Interviewer: The target is a C39 family peptidase from Devosia: MTAPTAAFALRFITQRPREDGCGGVVLQMLTERPFDEIMARIGWGENDLRRSTWDDLIRILGEDGWQFGTPVECTSWDEVRGIAIVHVHDDHFMLYDAENAVFYDPFEFEGPQATSKRIPMRYLTVARPTTA

The starting design is a 93-residue minibinder: SELLRKFREELDELEEKQNEVLEEIRKLIEYKEEYGEDDEYMKRYLKISSKFMKVMRKINRAIIRVEKRTGDEELLERGFEMYMEFRDEFKKA

A model of the two together, with the target as the first chain:
Amino acid sequence: MTAPTAAFALRFITQRPREDGCGGVVLQMLTERPFDEIMARIGWGENDLRRSTWDDLIRILGEDGWQFGTPVECTSWDEVRGIAIVHVHDDHFMLYDAENAVFYDPFEFEGPQATSKRIPMRYLTVARPTTA
Amino acid sequence: SELLRKFREELDELEEKQNEVLEEIRKLIEYKEEYGEDDEYMKRYLKISSKFMKVMRKINRAIIRVEKRTGDEELLERGFEMYMEFRDEFKKA
């Protein structure tokens, strides 16, 4: 009985009041690294602004050996494939596991969701590093 | 004390903005209960979501600055309560 383990492949992390930055939380969920390490690697400490760009996310994932193409524009969740970083309206980043239909939104305090009212604009399908 | 006064004023201003958006959220909840999640609901939801995100980010940044610059537990607790109320109410929409 291993079907539930696919649904738990990502550890859900929500943005706490003391953690500003949805892109950083997305990287935490993917890489399992501490938030402070992610912040230092992105370079947020100088301006107290905690926004990240696609380039920031791609750089950190690349440094950790993740595999990915380039971000793809989209208009619906049905277009998203695999485990994806998704840029949605209001300049917000979240994760979507299209294979299990599970939304990992840093602003959803109670955990992963089966649905989302957010409007996807662009996604990047990512794959875990190959072991060894 | 002057720094604490300025942070209290900042939280006061953010609370006013939060209350304005909370009123819009509550009206949207009432609309949803009457009419469901139709096209008009979605238009209102997206507009309210934008306002919510903008104010929430400011509240979060204020909490971070209060913690870093003062460590004042009363202001931090206030900020946390504002954050949680806002998030919980928006989730109902």

Where do they meet?

Designer: Mostly along the target's loops. The binder's helix 2 runs past target Lys117, Asp90, Phe107 and Arg18, while helix 3 covers target Thr14 to Arg18, Glu108 and Phe109. Every structure and outcome here is a computer prediction, with nothing measured. Each step changes the working design, the best binder so far.

Interviewer: Ile63 on helix 2 grazes target Pro17 and Arg18. Arg87 on helix 3 hydrogen-bonds to target Thr14 and the Gln15 backbone and rests on Phe109. Would I63L with R87K be a stronger or weaker candidate?

Designer: Neither; it is predicted to be about equivalent, so the start stays. Leu63 meets target Arg18, while Lys87 bonds to the target's Phe107 backbone and lies against Phe107 and Phe109. New contacts may offset the lost ones.

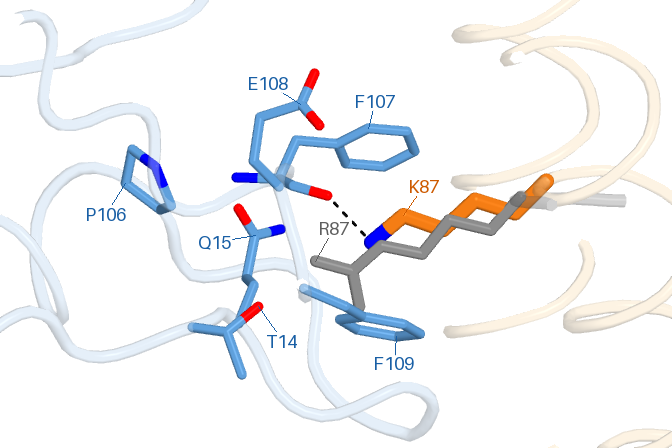
R87K beside target Thr14, Gln15 and Phe107, with the old side chain gray, the new one orange and target residues blue. Only one of the repeated predictions is pictured each time, with dashes for its possible hydrogen bonds; the discussion ignores those that don't recur across predictions.

Interviewer: Arg61 on helix 2 just brushes target Asp20 and Asp48. In which direction does R61K, paired with R87V, push binding?

Designer: Downward, in the prediction, and no reliable pose emerges. Valine cannot reproduce arginine's hydrogen bonds, a plausible cause, though the changes are not separated.

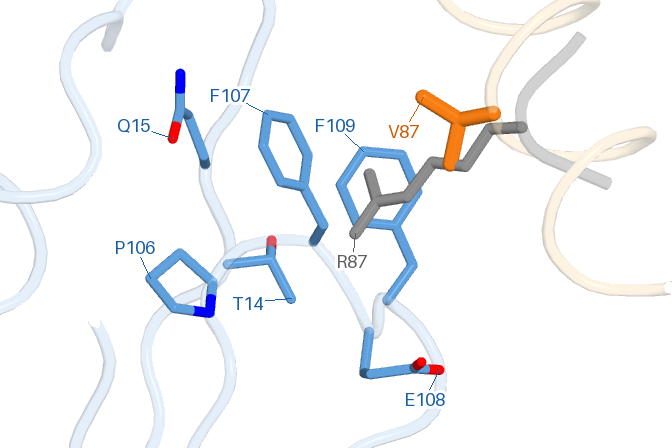
R87V with target Thr14, Gln15 and Phe109.

Interviewer: Met56 on helix 2 has no steady contact, and Phe80 on helix 3 leans on target Pro17 and Arg18. How does M56F with F80D compare?

Designer: It is predicted to outperform the start and becomes the working design. Phe56 lies against target Phe107, Asp80 forms a salt bridge with target Arg18, and binder Ile63 and Leu76 also settle against that arginine. Aromatic packing, charge pairing or both could be responsible.

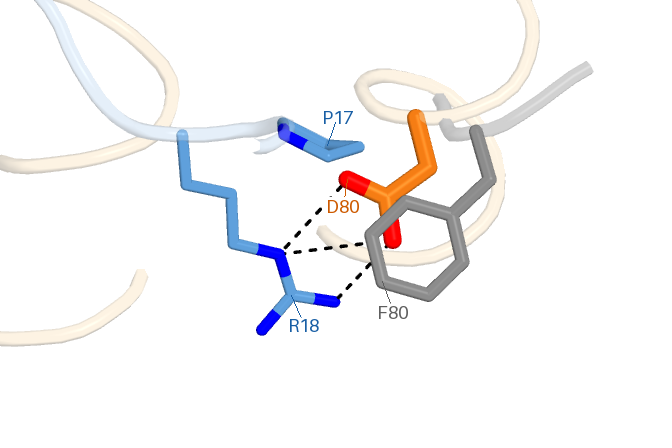
F80D with target Pro17 and Arg18.

Interviewer: Tyr45 on helix 2 rests against target Lys117. Tyr83 on helix 3 touches target Pro17 and bonds to the Arg16 backbone. Tell me whether Y45I with Y83F affects binding.

Designer: It seems to: predicted binding weakens sharply, with no dependable pose. Phenylalanine lacks the hydrogen-bonding hydroxyl and isoleucine lacks the broad ring, so either loss might matter.

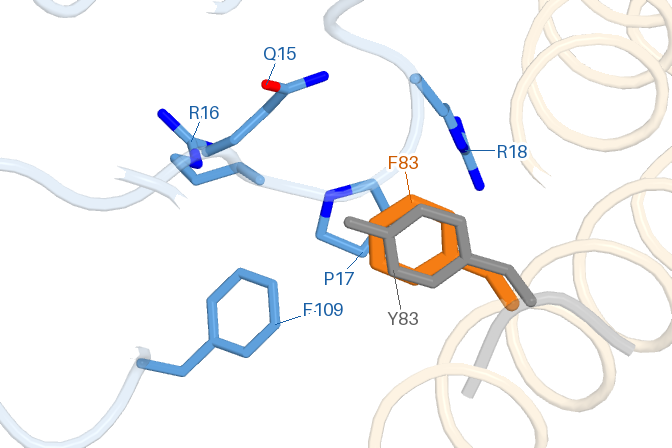
Y83F with target Gln15, Arg16 and Pro17.

Interviewer: The binder's loop residue Glu37 pairs with target Lys117, and Ser49 on helix 2 hydrogen-bonds to target Asp90. Is E37D with S49Y a stronger or weaker candidate?

Designer: Far weaker, by prediction, and its placement is uncertain. Aspartate may fall short of the lysine, and tyrosine may crowd a spot that suits serine.

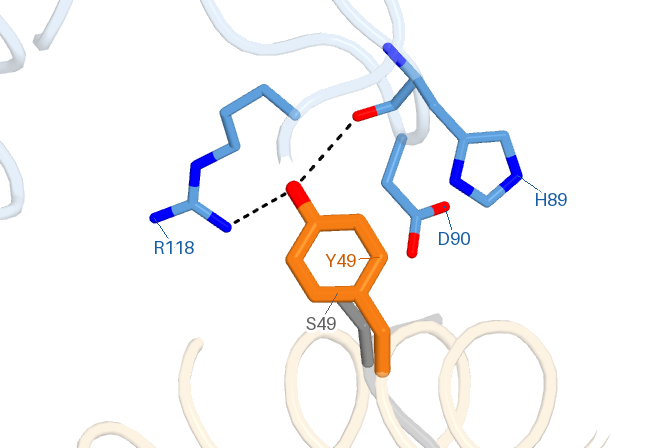
S49Y with target His89, Asp90 and Arg118.

Interviewer: Lys68 on helix 2 has no lasting contact. Which way does K68R push binding?

Designer: Nowhere; predicted binding stays about level, and the change is set aside. Arg68 touches target Glu46 and bonds to its backbone, while binder Ser50 loses a backbone bond to target Asp90, perhaps an even trade.

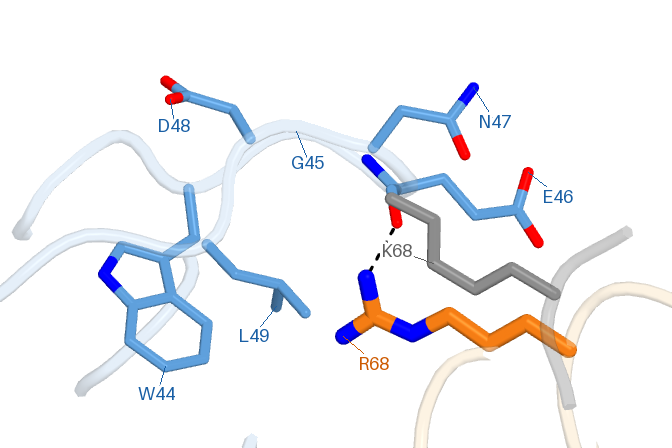
K68R with target Trp44 through Leu49.

Interviewer: Phe52 on helix 2 sits against target Phe107. Evaluate F52L together with K68R.

Designer: The pair is expected to outperform the working design, and both changes carry forward. Leu52 still touches target Phe107, and Arg68 has no steady partner. Binder Arg87 gains a bond to target Thr14, and binder Lys91 a salt bridge to target Glu110. Since K68R alone is neutral, F52L probably makes the difference, perhaps by letting the helices seat better.

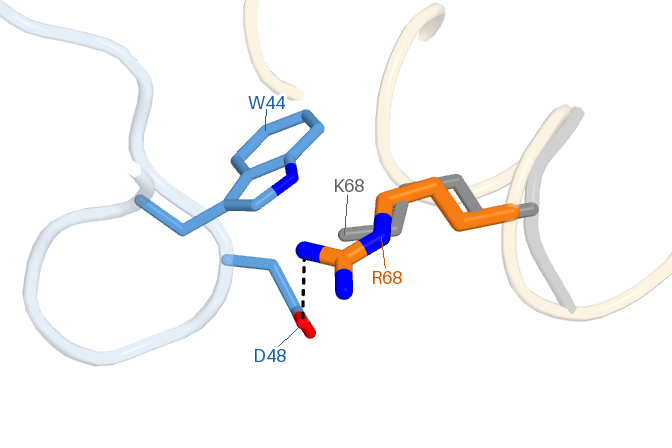
K68R with target Trp44 and Asp48.

Interviewer: Met53 on helix 2 contacts target Asp90 and Phe107. Does M53Y, with the reversal R68K, affect binding?

Designer: It seems to: modelled binding weakens. Tyr53 keeps those contacts and bonds to target Arg118, while Lys68 skims target Trp44. But binder Leu52 loses target Phe107, and binder Lys91 loses target Glu110. The larger ring may unsettle its surroundings, though the reversal could contribute.

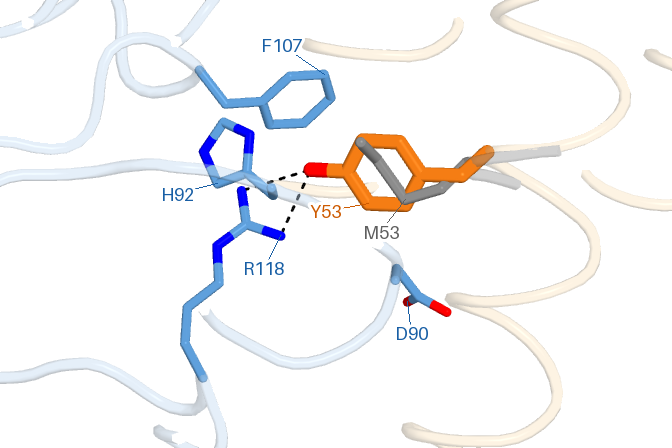
M53Y with target Asp90, Phe107 and Arg118.

Interviewer: On helix 2, Ile63 now lies against target Arg18, and Arg65 has no steady partner. Would I63K with R65Q be stronger or weaker?

Designer: Weaker, the prediction suggests. Lys63 still touches target Arg18 and bonds to the Pro17 backbone, and Gln65 grazes target Glu46. Binder Glu67 loses its salt bridge to that arginine, so the added positive charge may be unwelcome.

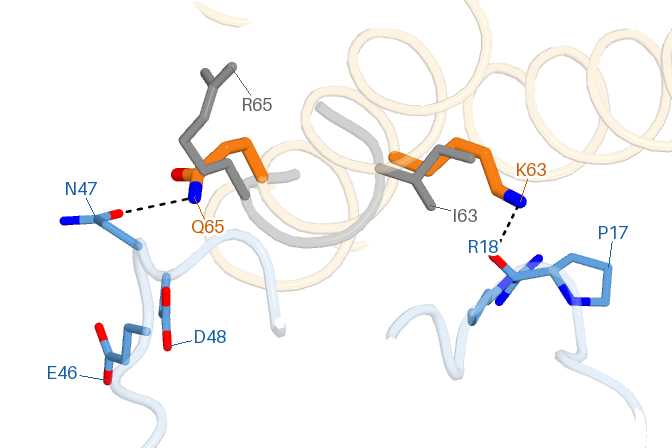
I63K and R65Q with target Pro17, Arg18 and Glu46.

Interviewer: Binder Glu37 and Asp80 pair with target Lys117 and Arg18, respectively. In which direction does E37D with D80N push binding?

Designer: Downward, as computed. Asp37 has no steady contact, and Asn80 keeps only its touch on target Pro17. Shortening one acid and neutralizing the other removes both salt bridges, and either could explain the decline.

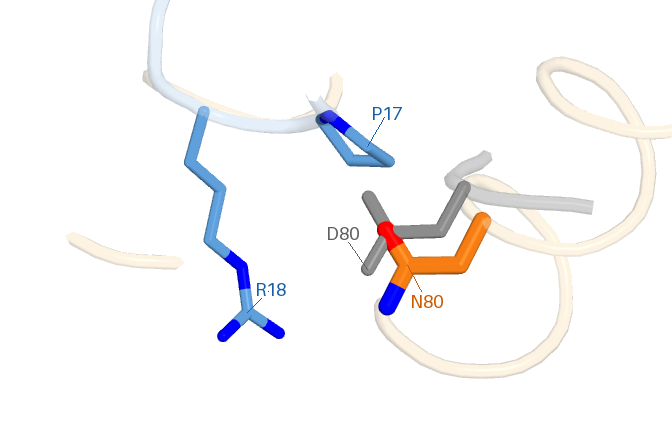
D80N with target Pro17 and Arg18.

Interviewer: Lys91 on helix 3 forms salt bridges with target Glu108 and Glu110. How does K91L compare with the working design?

Designer: It is predicted to outperform it by a wide margin, and is kept. Leu91 nestles against target Phe107, Glu108 and Phe109. Covering those aromatic rings is probably worth more than salt bridges that compete with water.

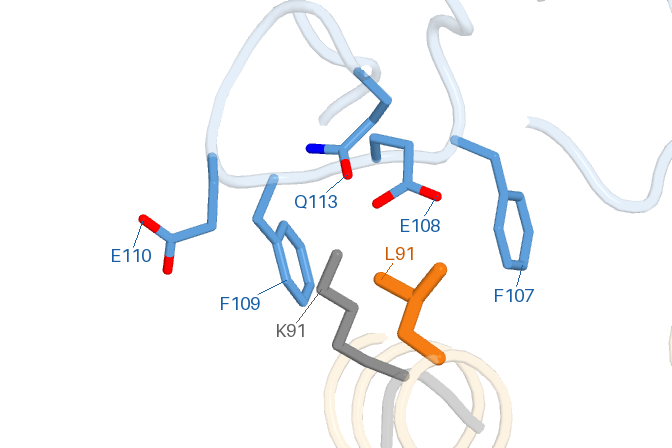
K91L with target Phe107 through Glu110.

Interviewer: Binder Arg87 now bonds to target Thr14 and the Gln15 and Phe107 backbones, and shares the aromatic patch with binder Leu91. Tell me whether R87L with L91R affects binding.

Designer: It appears to: predicted binding weakens. Leu87 touches both target phenylalanines without the hydrogen bonds. Arg91 pairs with target Glu110 and touches Phe109, but leaves Phe107. The two positions apparently cannot exchange roles.

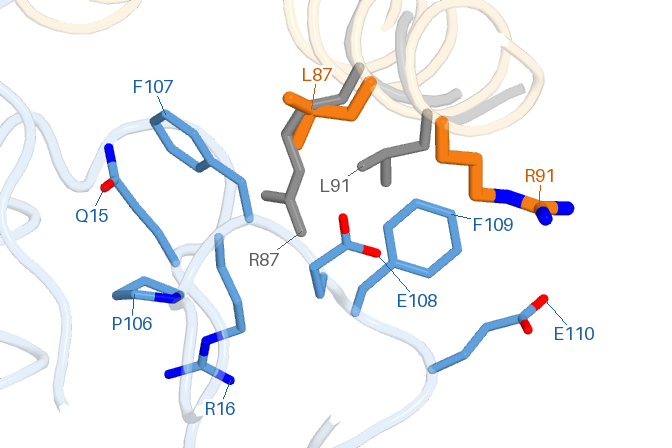
R87L and L91R with target Gln15, Phe107, Phe109 and Glu110.

Interviewer: Ile64 on helix 2 lies against target Arg18 and Asp48, and binder Arg87 has that same network. Is I64E with R87E stronger or weaker?

Designer: Much weaker, by prediction, with no trustworthy pose. Glutamate at 87 cannot donate hydrogen bonds to backbone carbonyls, and at 64 it may repel target Asp48.

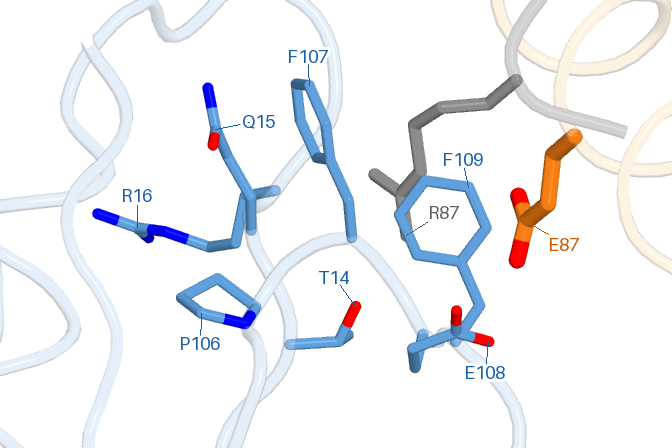
R87E with target Thr14, Gln15 and Phe107.

Interviewer: Which way does R87N alone push binding, given the arginine's bonds to target Thr14, Gln15 and Phe107?

Designer: Steeply downward, in the prediction. Asn87 only touches target Phe109, and binder Leu91 loses both target phenylalanines. This isolates position 87: asparagine is probably too short to link the two target loops.

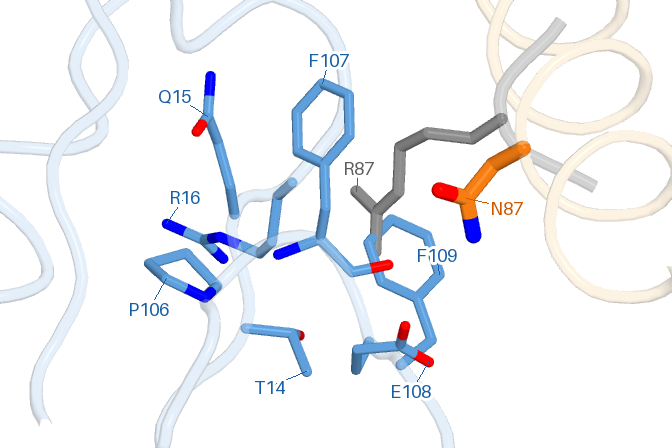
R87N with target Thr14, Gln15, Phe107 and Phe109.

Interviewer: Asp88 on helix 3 hardly reaches target Phe109, and binder Glu37 still pairs with target Lys117. Evaluate E37D with D88P.

Designer: It is expected to underperform the working design. Pro88 rests on target Phe109, but Asp37 loses the salt bridge, and binder Tyr41 slips off the same lysine. Proline may also strain the helix, so the cause remains open.

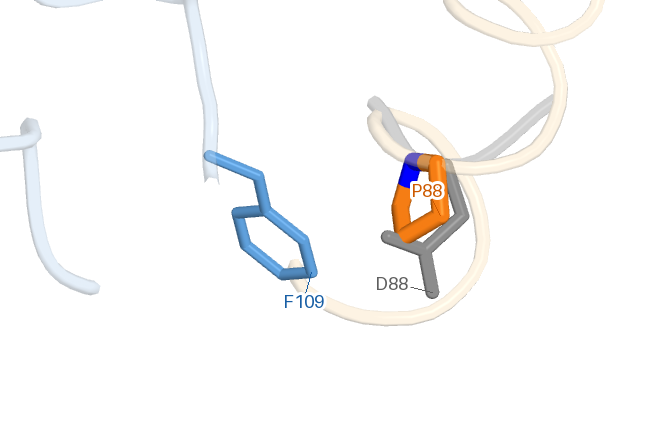
D88P with target Phe109.

Interviewer: Binder Arg68 now bonds to the target's Gly45 backbone and pairs with its Asp48, while binder Arg87 links the two loops. Does R68K with R87Q affect binding?

Designer: It seems to: computed binding weakens. Lys68 keeps the salt bridge but drops the backbone bond. Gln87 holds target Phe107 and Phe109 but loses Thr14 and Gln15. Each replacement may miss arginine's ability to engage several partners.

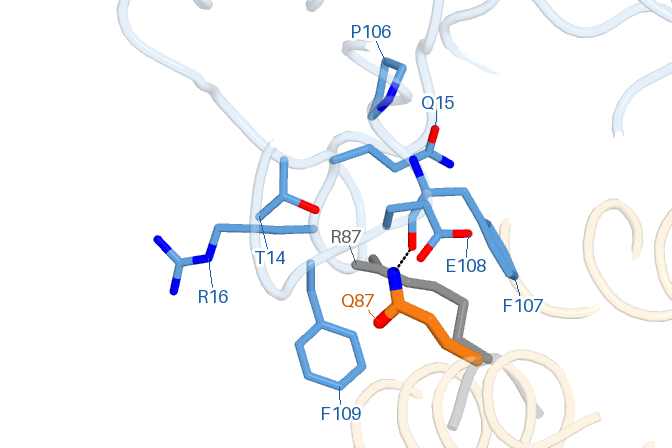
R87Q with target Thr14, Gln15, Phe107 and Phe109.

Interviewer: Binder Ile63 still leans on target Arg18. Would I63E be a stronger or weaker candidate?

Designer: Neither; it is predicted to be about equivalent, and is not adopted. Glu63 keeps the contact and adds a salt bridge, while binder Arg68 loses its bond to target Gly45. That loss, or the cost of shedding water, may cancel the gain.

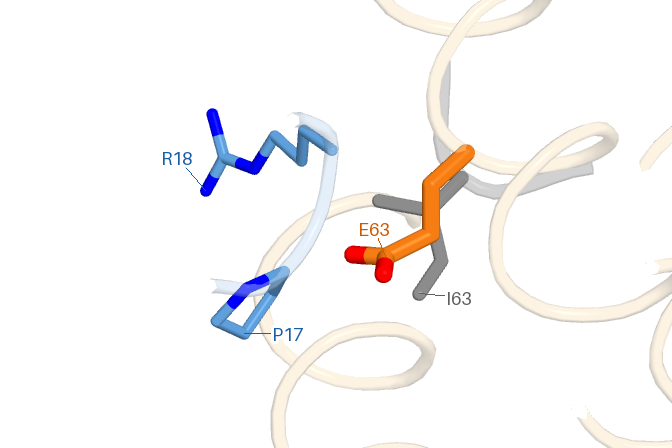
I63E with target Pro17 and Arg18.

Interviewer: Which design comes out best overall?

Designer: The one carrying F52L, M56F, K68R, F80D and K91L, which has a confidently modelled interface and is predicted to bind far better than the start: SELLRKFREELDELEEKQNEVLEEIRKLIEYKEEYGEDDEYMKRYLKISSKLMKVFRKINRAIIRVERRTGDEELLERGDEMYMEFRDEFLKA

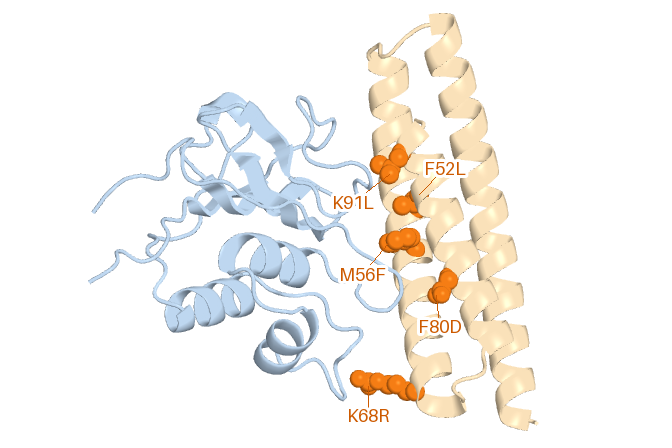
The whole final complex, with the target pale blue, the binder pale orange and side chains that differ from the start as orange spheres.

Interviewer: What does this target want from a binder?

Designer: The predictions favor arginine at binder position 87, linking target Thr14 and Gln15 to the Phe107 loop. Lysine holds level in one paired change, while every variant with another residue there falls behind. Around target Phe107 and Phe109, they favor hydrophobic side chains, most clearly binder Leu91, with Leu52 and Phe56 supported by paired changes.

Near target Arg18, they lean toward an acid at binder position 80 and accept isoleucine, leucine or glutamate at 63. They also favor keeping binder Glu37 and Tyr45 against target Lys117, Ser49 and Met53 against target Asp90, Tyr83 against target Pro17, and Ile64 and Arg68 against target Asp48, though that evidence comes from pairs. With the same caution, they argue against a shorter acid at 37, tyrosine at 49 or 53, a positive charge at 63 and proline at 88.